Scientist: How does a nanobody grip a site made mostly of loops, where exposed backbone and small polar side chains are mixed with a few hydrophobic ones? The target is the ribonuclease P protein component from Chloroflexota.

Its sequence is: MLRRQYRLKSSAQIRDVRHTGQSWRSPMLVLVKRSNDLPTSRFAFSVSRRIGNAVVRNRIKRWLREAIRSRLSTIHSGWDVLVIARSAIRGAQHPQIDRAVADLLRSAHLQSGSLGASQSSEENETRSPLSCERSHGLQANA

The starting nanobody is: DVQLQESGGGLVQAGGSLRLSCAASGSIHRFNSMGWWRQAPGKEREFVARIRDDGETRLADSVKGRFTISIDSAENTLALQMNRLKPEDTAVYYCFASNPKPYWGQGTQVTVSS

Colleague: It has to combine hydrogen bonds with close packing. All structures and binding outcomes here are computational estimates, and none has been measured. Numbering runs sequentially along each chain, not by an antibody scheme. The starting binder covers two target stretches, Ser35 to Pro39 and Thr74 to Trp79. Each mutant is compared with the template, meaning the best design so far.

Scientist: What does alanine in place of Pro100, in CDR3, do?

Colleague: Predicted affinity decreases sharply. The proline rests against the target's Thr74, Ile75 and His76, and the mutant has no reliable bound pose. The ring probably supplies both contact surface and loop rigidity.

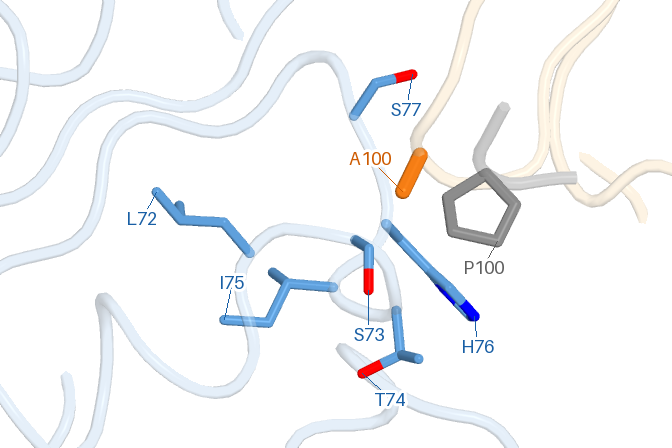
Alanine in place of Pro100 near target residues Leu72 to Ser77, with the old side chain gray, the new one orange and the target blue. In every panel, a dashed line is a polar contact in that particular model; the text counts only contacts that most of the models share.

Scientist: And leucine in place of Arg58, in CDR2?

Colleague: It is predicted to bind far worse. Arginine forms a salt bridge with target Asp37, while the leucine mutant cannot be placed with confidence. A hydrophobic side chain may suit this polar patch poorly.

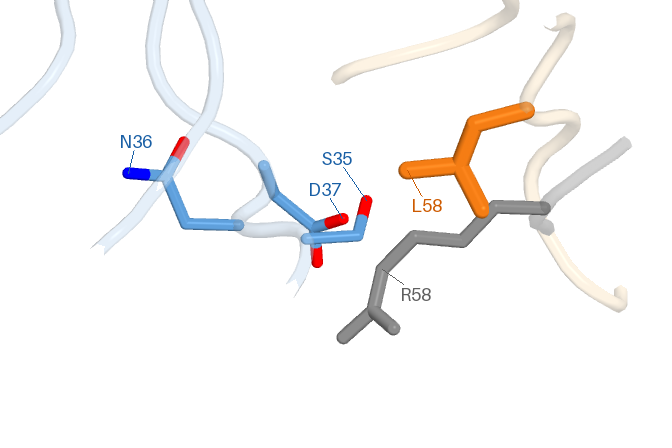
Leucine in place of Arg58, beside target Ser35, Asn36 and Asp37.

Scientist: What about serine in place of Asp54, also in CDR2?

Colleague: Predicted binding is improved, and this becomes the template. Neither residue touches the target steadily. The pose shifts and binder Pro100 gains contact with target Ser73, but the contacts give no direct explanation.

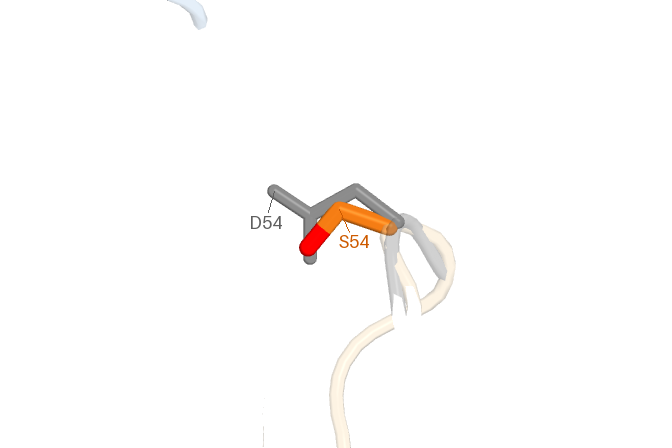
Serine in place of Asp54, with no target residue close enough to draw.

Scientist: How does tyrosine in place of Arg52, in the same loop, fare?

Colleague: It outperforms the template in silico and is carried forward. Arginine hydrogen-bonds to the target backbone at Ser77 and Gly78 and leans on Trp79. Tyrosine lies against Ser35, Gly78 and Trp79 and bonds to the backbone of Asn36 and Gly78, so its ring seems to bridge both target stretches. As the pose shifts, binder Arg50 gains a bond to target Asn36, and binder Glu56 to Ser35. Binder Arg58 trades its salt bridge for a bond to the Ser35 backbone, suggesting that the charge pair is dispensable.

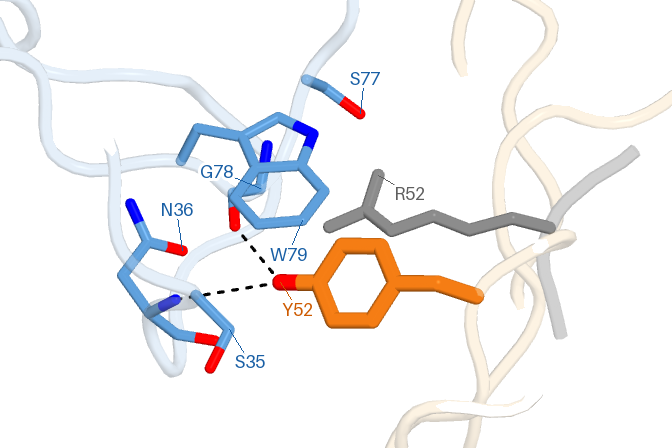
Tyrosine in place of Arg52, among target Ser35, Asn36, Gly78 and Trp79.

Scientist: Suppose we have arginine in place of Ser33, in CDR1, with lysine in place of Arg58?

Colleague: The predicted effect is strongly negative. Where serine only grazes target Ser77, Arg33 bonds to it and to the Leu38 backbone. Lys58 pairs with target Asp37 but gives up arginine's backbone bonds to Ser35 and Asn36. The binder moves, and its Arg50 loses its bonds to target Asn36 and Leu38. Those losses may outweigh the gains, though neither swap can be blamed alone.

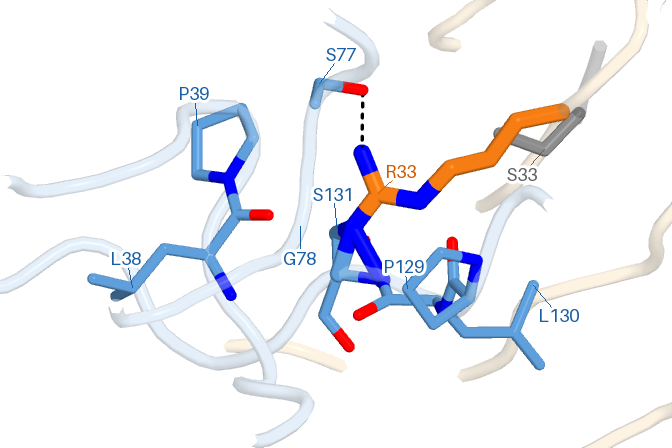
Arginine in place of Ser33, with target Leu38, Pro39, Ser77 and Gly78.

Scientist: In CDR3, what about tyrosine in place of Phe96 and lysine in place of Ser98?

Colleague: Predicted binding is greatly reduced. Tyr96 keeps the contact with target Pro39 and adds a backbone bond, but Lys98 replaces serine's hydrogen bond to target Ser77 with glancing contacts. The pose changes, rearranging the contacts of binder Tyr52. Lysine may be too long here, but the two swaps are not separated.

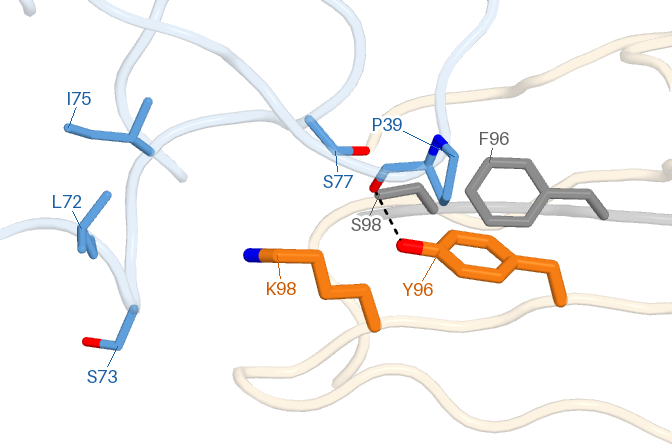
Tyrosine in place of Phe96 and lysine in place of Ser98, near target Pro39, Ile75 and Ser77.

Scientist: And glutamate in place of Arg58 with histidine in place of Pro100?

Colleague: This mutant badly underperforms in silico. In the template, Arg58 holds target Ser35 and Asn36, and Pro100 covers Thr74 to His76. Glutamate might seem a better neighbour for target Arg34, yet no dependable pose emerges, so contacts cannot show which swap is responsible.

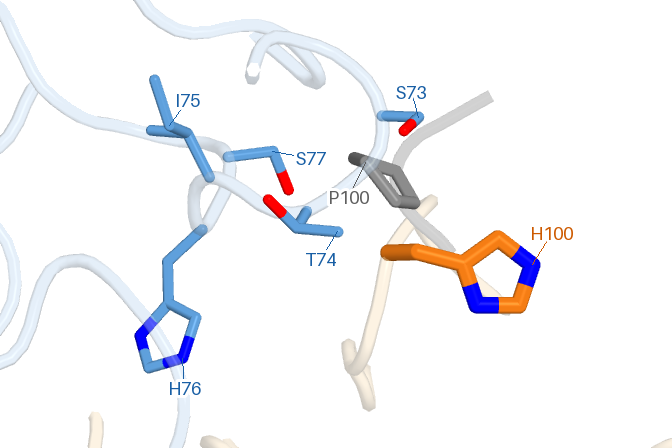
Histidine in place of Pro100, beside target Ser73 to Ser77.

Scientist: What happens with serine in place of Asn32, in CDR1?

Colleague: Predicted binding is essentially unchanged, so the template stays. Despite a shift in pose, serine sits against target His76 as asparagine does.

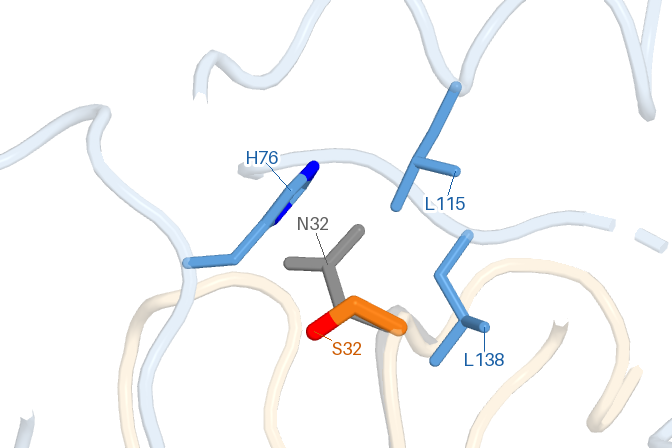
Serine in place of Asn32, with target His76, Leu115 and Leu138.

Scientist: How about tyrosine in place of Asn32, plus alanine in place of Ser98?

Colleague: Predicted affinity decreases. Tyr32 retains target His76 and also reaches Ser112, while Ala98 lacks the hydroxyl that bonds to target Ser77. That lost bond is a plausible cause, although the tyrosine or the altered pose could contribute.

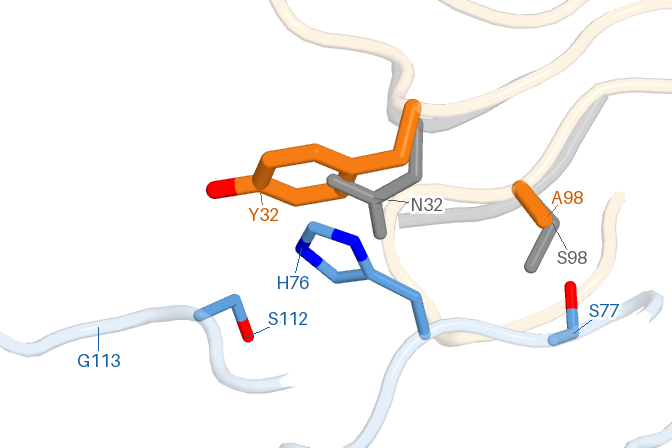
Tyrosine in place of Asn32 and alanine in place of Ser98, near target His76, Ser77 and Ser112.

Scientist: And phenylalanine in place of Tyr52?

Colleague: The predicted effect is about neutral, and tyrosine stays. The ring still meets target Ser35, Gly78 and Trp79, though tyrosine's backbone bonds disappear, as do those from binder Arg50 to target Asn36. Ring packing apparently matters more than the hydroxyl.

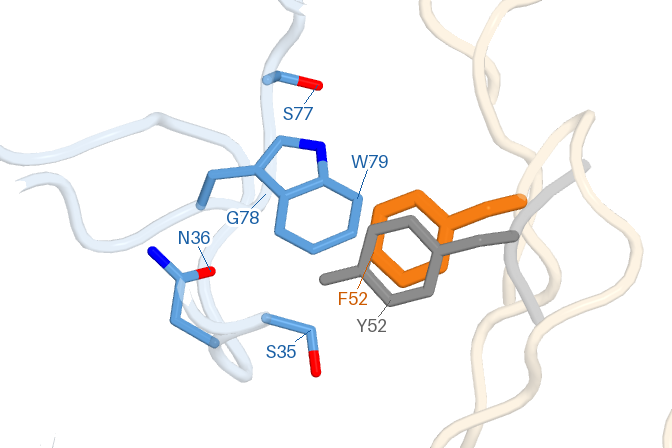
Phenylalanine in place of Tyr52, among target Ser35, Asn36, Gly78 and Trp79.

Scientist: What does methionine in place of Pro100 give?

Colleague: That mutant is predicted to bind worse. Methionine touches target Ser73 and Thr74 but leaves Ile75 and His76. New bonds from binder Asn32 to target Trp79 and from binder Asn99 to the Ser77 backbone do not compensate. A flexible chain probably fits this loop less well than proline's compact ring.

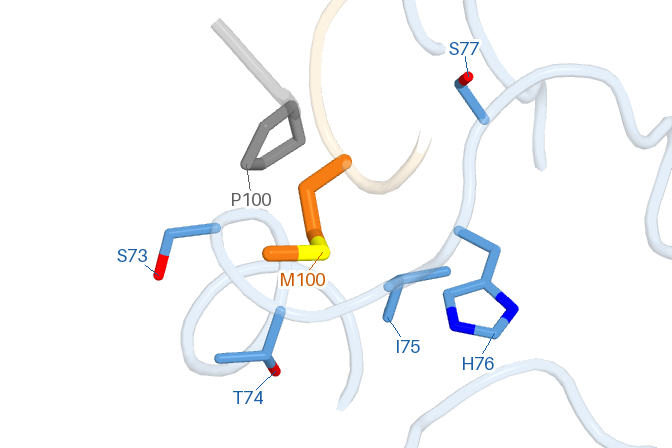
Methionine in place of Pro100, beside target Ser73 to Ser77.

Scientist: What about leucine in place of Tyr52?

Colleague: Predicted affinity decreases steeply, with no trustworthy pose to inspect. Since phenylalanine is tolerated, the target surface at Ser35, Gly78 and Trp79 seems to prefer a flat ring to a branched hydrophobic group.

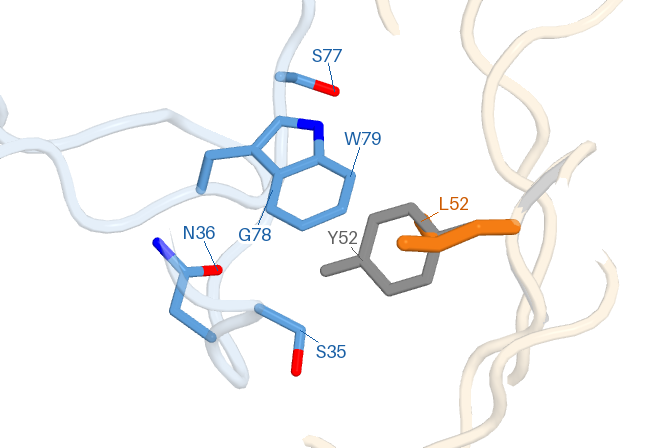
Leucine in place of Tyr52, with target Ser35, Asn36, Gly78 and Trp79.

Scientist: And glutamine in place of Asn32?

Colleague: It performs about like the template in silico and is not adopted. Glutamine preserves the contact with target His76, although binder Pro100 loses its own contact with that histidine.

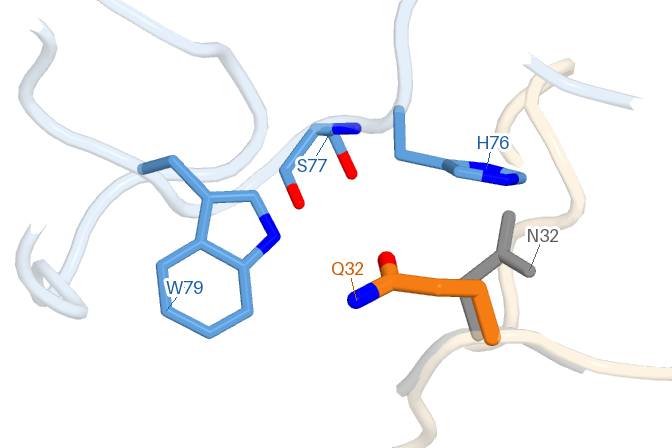
Glutamine in place of Asn32, near target His76, Ser77 and Trp79.

Scientist: Take asparagine in place of Ser33, together with threonine in place of Asn99 in CDR3. What then?

Colleague: Predicted affinity increases, and both swaps enter the template. Serine hardly reaches target Ser77, whereas Asn33 hydrogen-bonds to both its side chain and its backbone. Neither residue at binder position 99 makes a lasting contact, and binder Glu56 loses its bond to target Ser35. The amide, which can both donate and accept hydrogen bonds, is an appealing explanation, but no mutant isolates it.

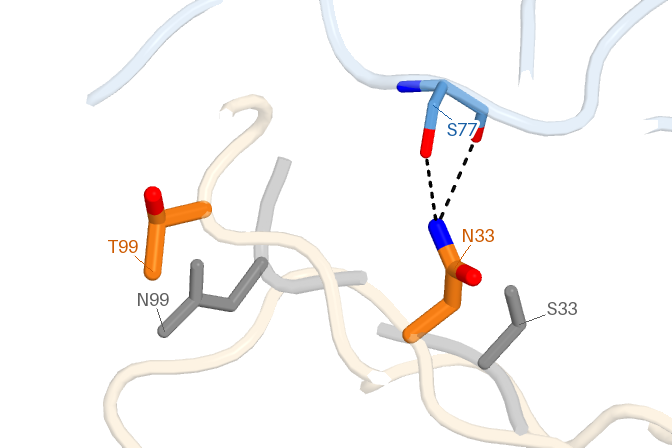
Asparagine in place of Ser33 and threonine in place of Asn99, with target Ser77.

Scientist: How does isoleucine in place of Phe96 fare?

Colleague: It is predicted to bind much worse. Phenylalanine lies against target Pro39, while isoleucine makes no steady contact. Binder Trp104 also loses Pro39, and binder Asn33 loses its bond to the Ser77 side chain. The aromatic ring may help seat its neighbours.

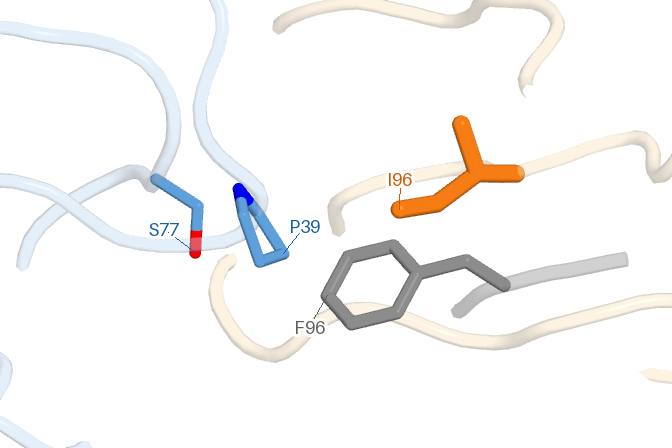
Isoleucine in place of Phe96, near target Pro39 and Ser77.

Scientist: And threonine in place of Ser98?

Colleague: The predicted effect is negative. Threonine presses against target Ser77 without forming serine's hydrogen bond. The pose shifts, costing binder Asn33 its bond to that side chain and binder Trp104 its contact with Pro39. The extra methyl group may crowd a tight spot.

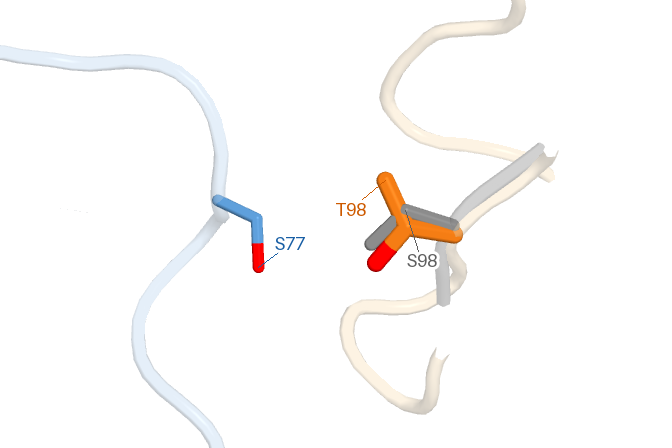
Threonine in place of Ser98, beside target Ser77.

Scientist: What about leucine in place of Phe96?

Colleague: Predicted binding is severely reduced. Leucine still touches target Pro39, but binder Asn33 and Arg58 lose their bonds to the side chains of target Ser77 and Ser35, respectively, and binder Glu56 leaves Trp79. Hydrophobic contact alone seems insufficient without phenylalanine's shape.

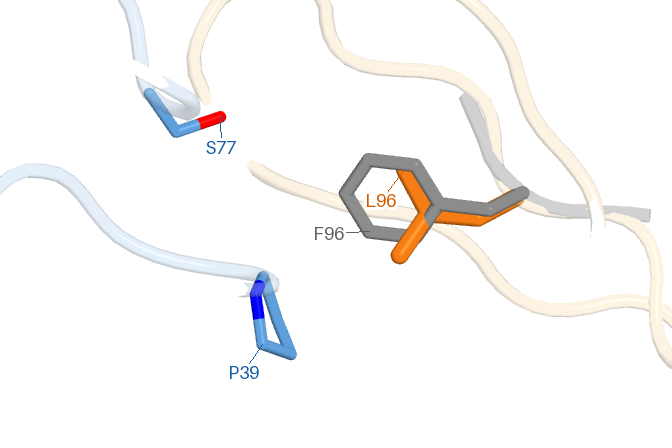
Leucine in place of Phe96, near target Pro39 and Ser77.

Scientist: Which design comes out best overall?

Colleague: The one carrying Asn33, Tyr52, Ser54 and Thr99. It has a confidently modelled interface and is predicted to bind far better than the start.

Its sequence is: DVQLQESGGGLVQAGGSLRLSCAASGSIHRFNNMGWWRQAPGKEREFVARIYDSGETRLADSVKGRFTISIDSAENTLALQMNRLKPEDTAVYYCFASTPKPYWGQGTQVTVSS

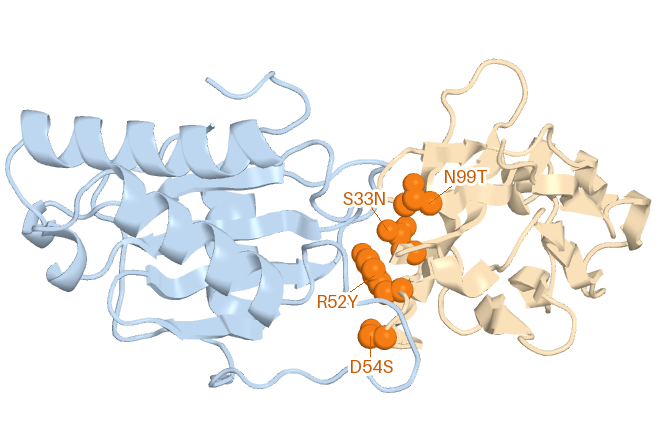
The final complex, with the target pale blue, the binder pale orange and the side chains that differ from the start as orange spheres.

Scientist: So what does this target want from a binder?

Colleague: The predictions favor rings at three binder positions: tyrosine or phenylalanine at 52 against target Ser35, Gly78 and Trp79, phenylalanine at 96 against Pro39, and proline at 100 against Thr74 to His76. Framework residues Trp37, Phe47 and Trp104, never varied, cover target Asp37 to Pro39.

Around these, the favored design has compact hydrogen-bonding groups, Asn33 and Ser98, facing target Ser77, and arginines at 50 and 58 bonding to the target's Ser35 to Leu38 stretch. Binder position 32 accepts asparagine, serine or glutamine. The predictions argue against replacing the rings with open-chain side chains, changing Ser98 or giving up Arg58. A new contact is a poor bargain if it disturbs the surrounding hydrogen bonds.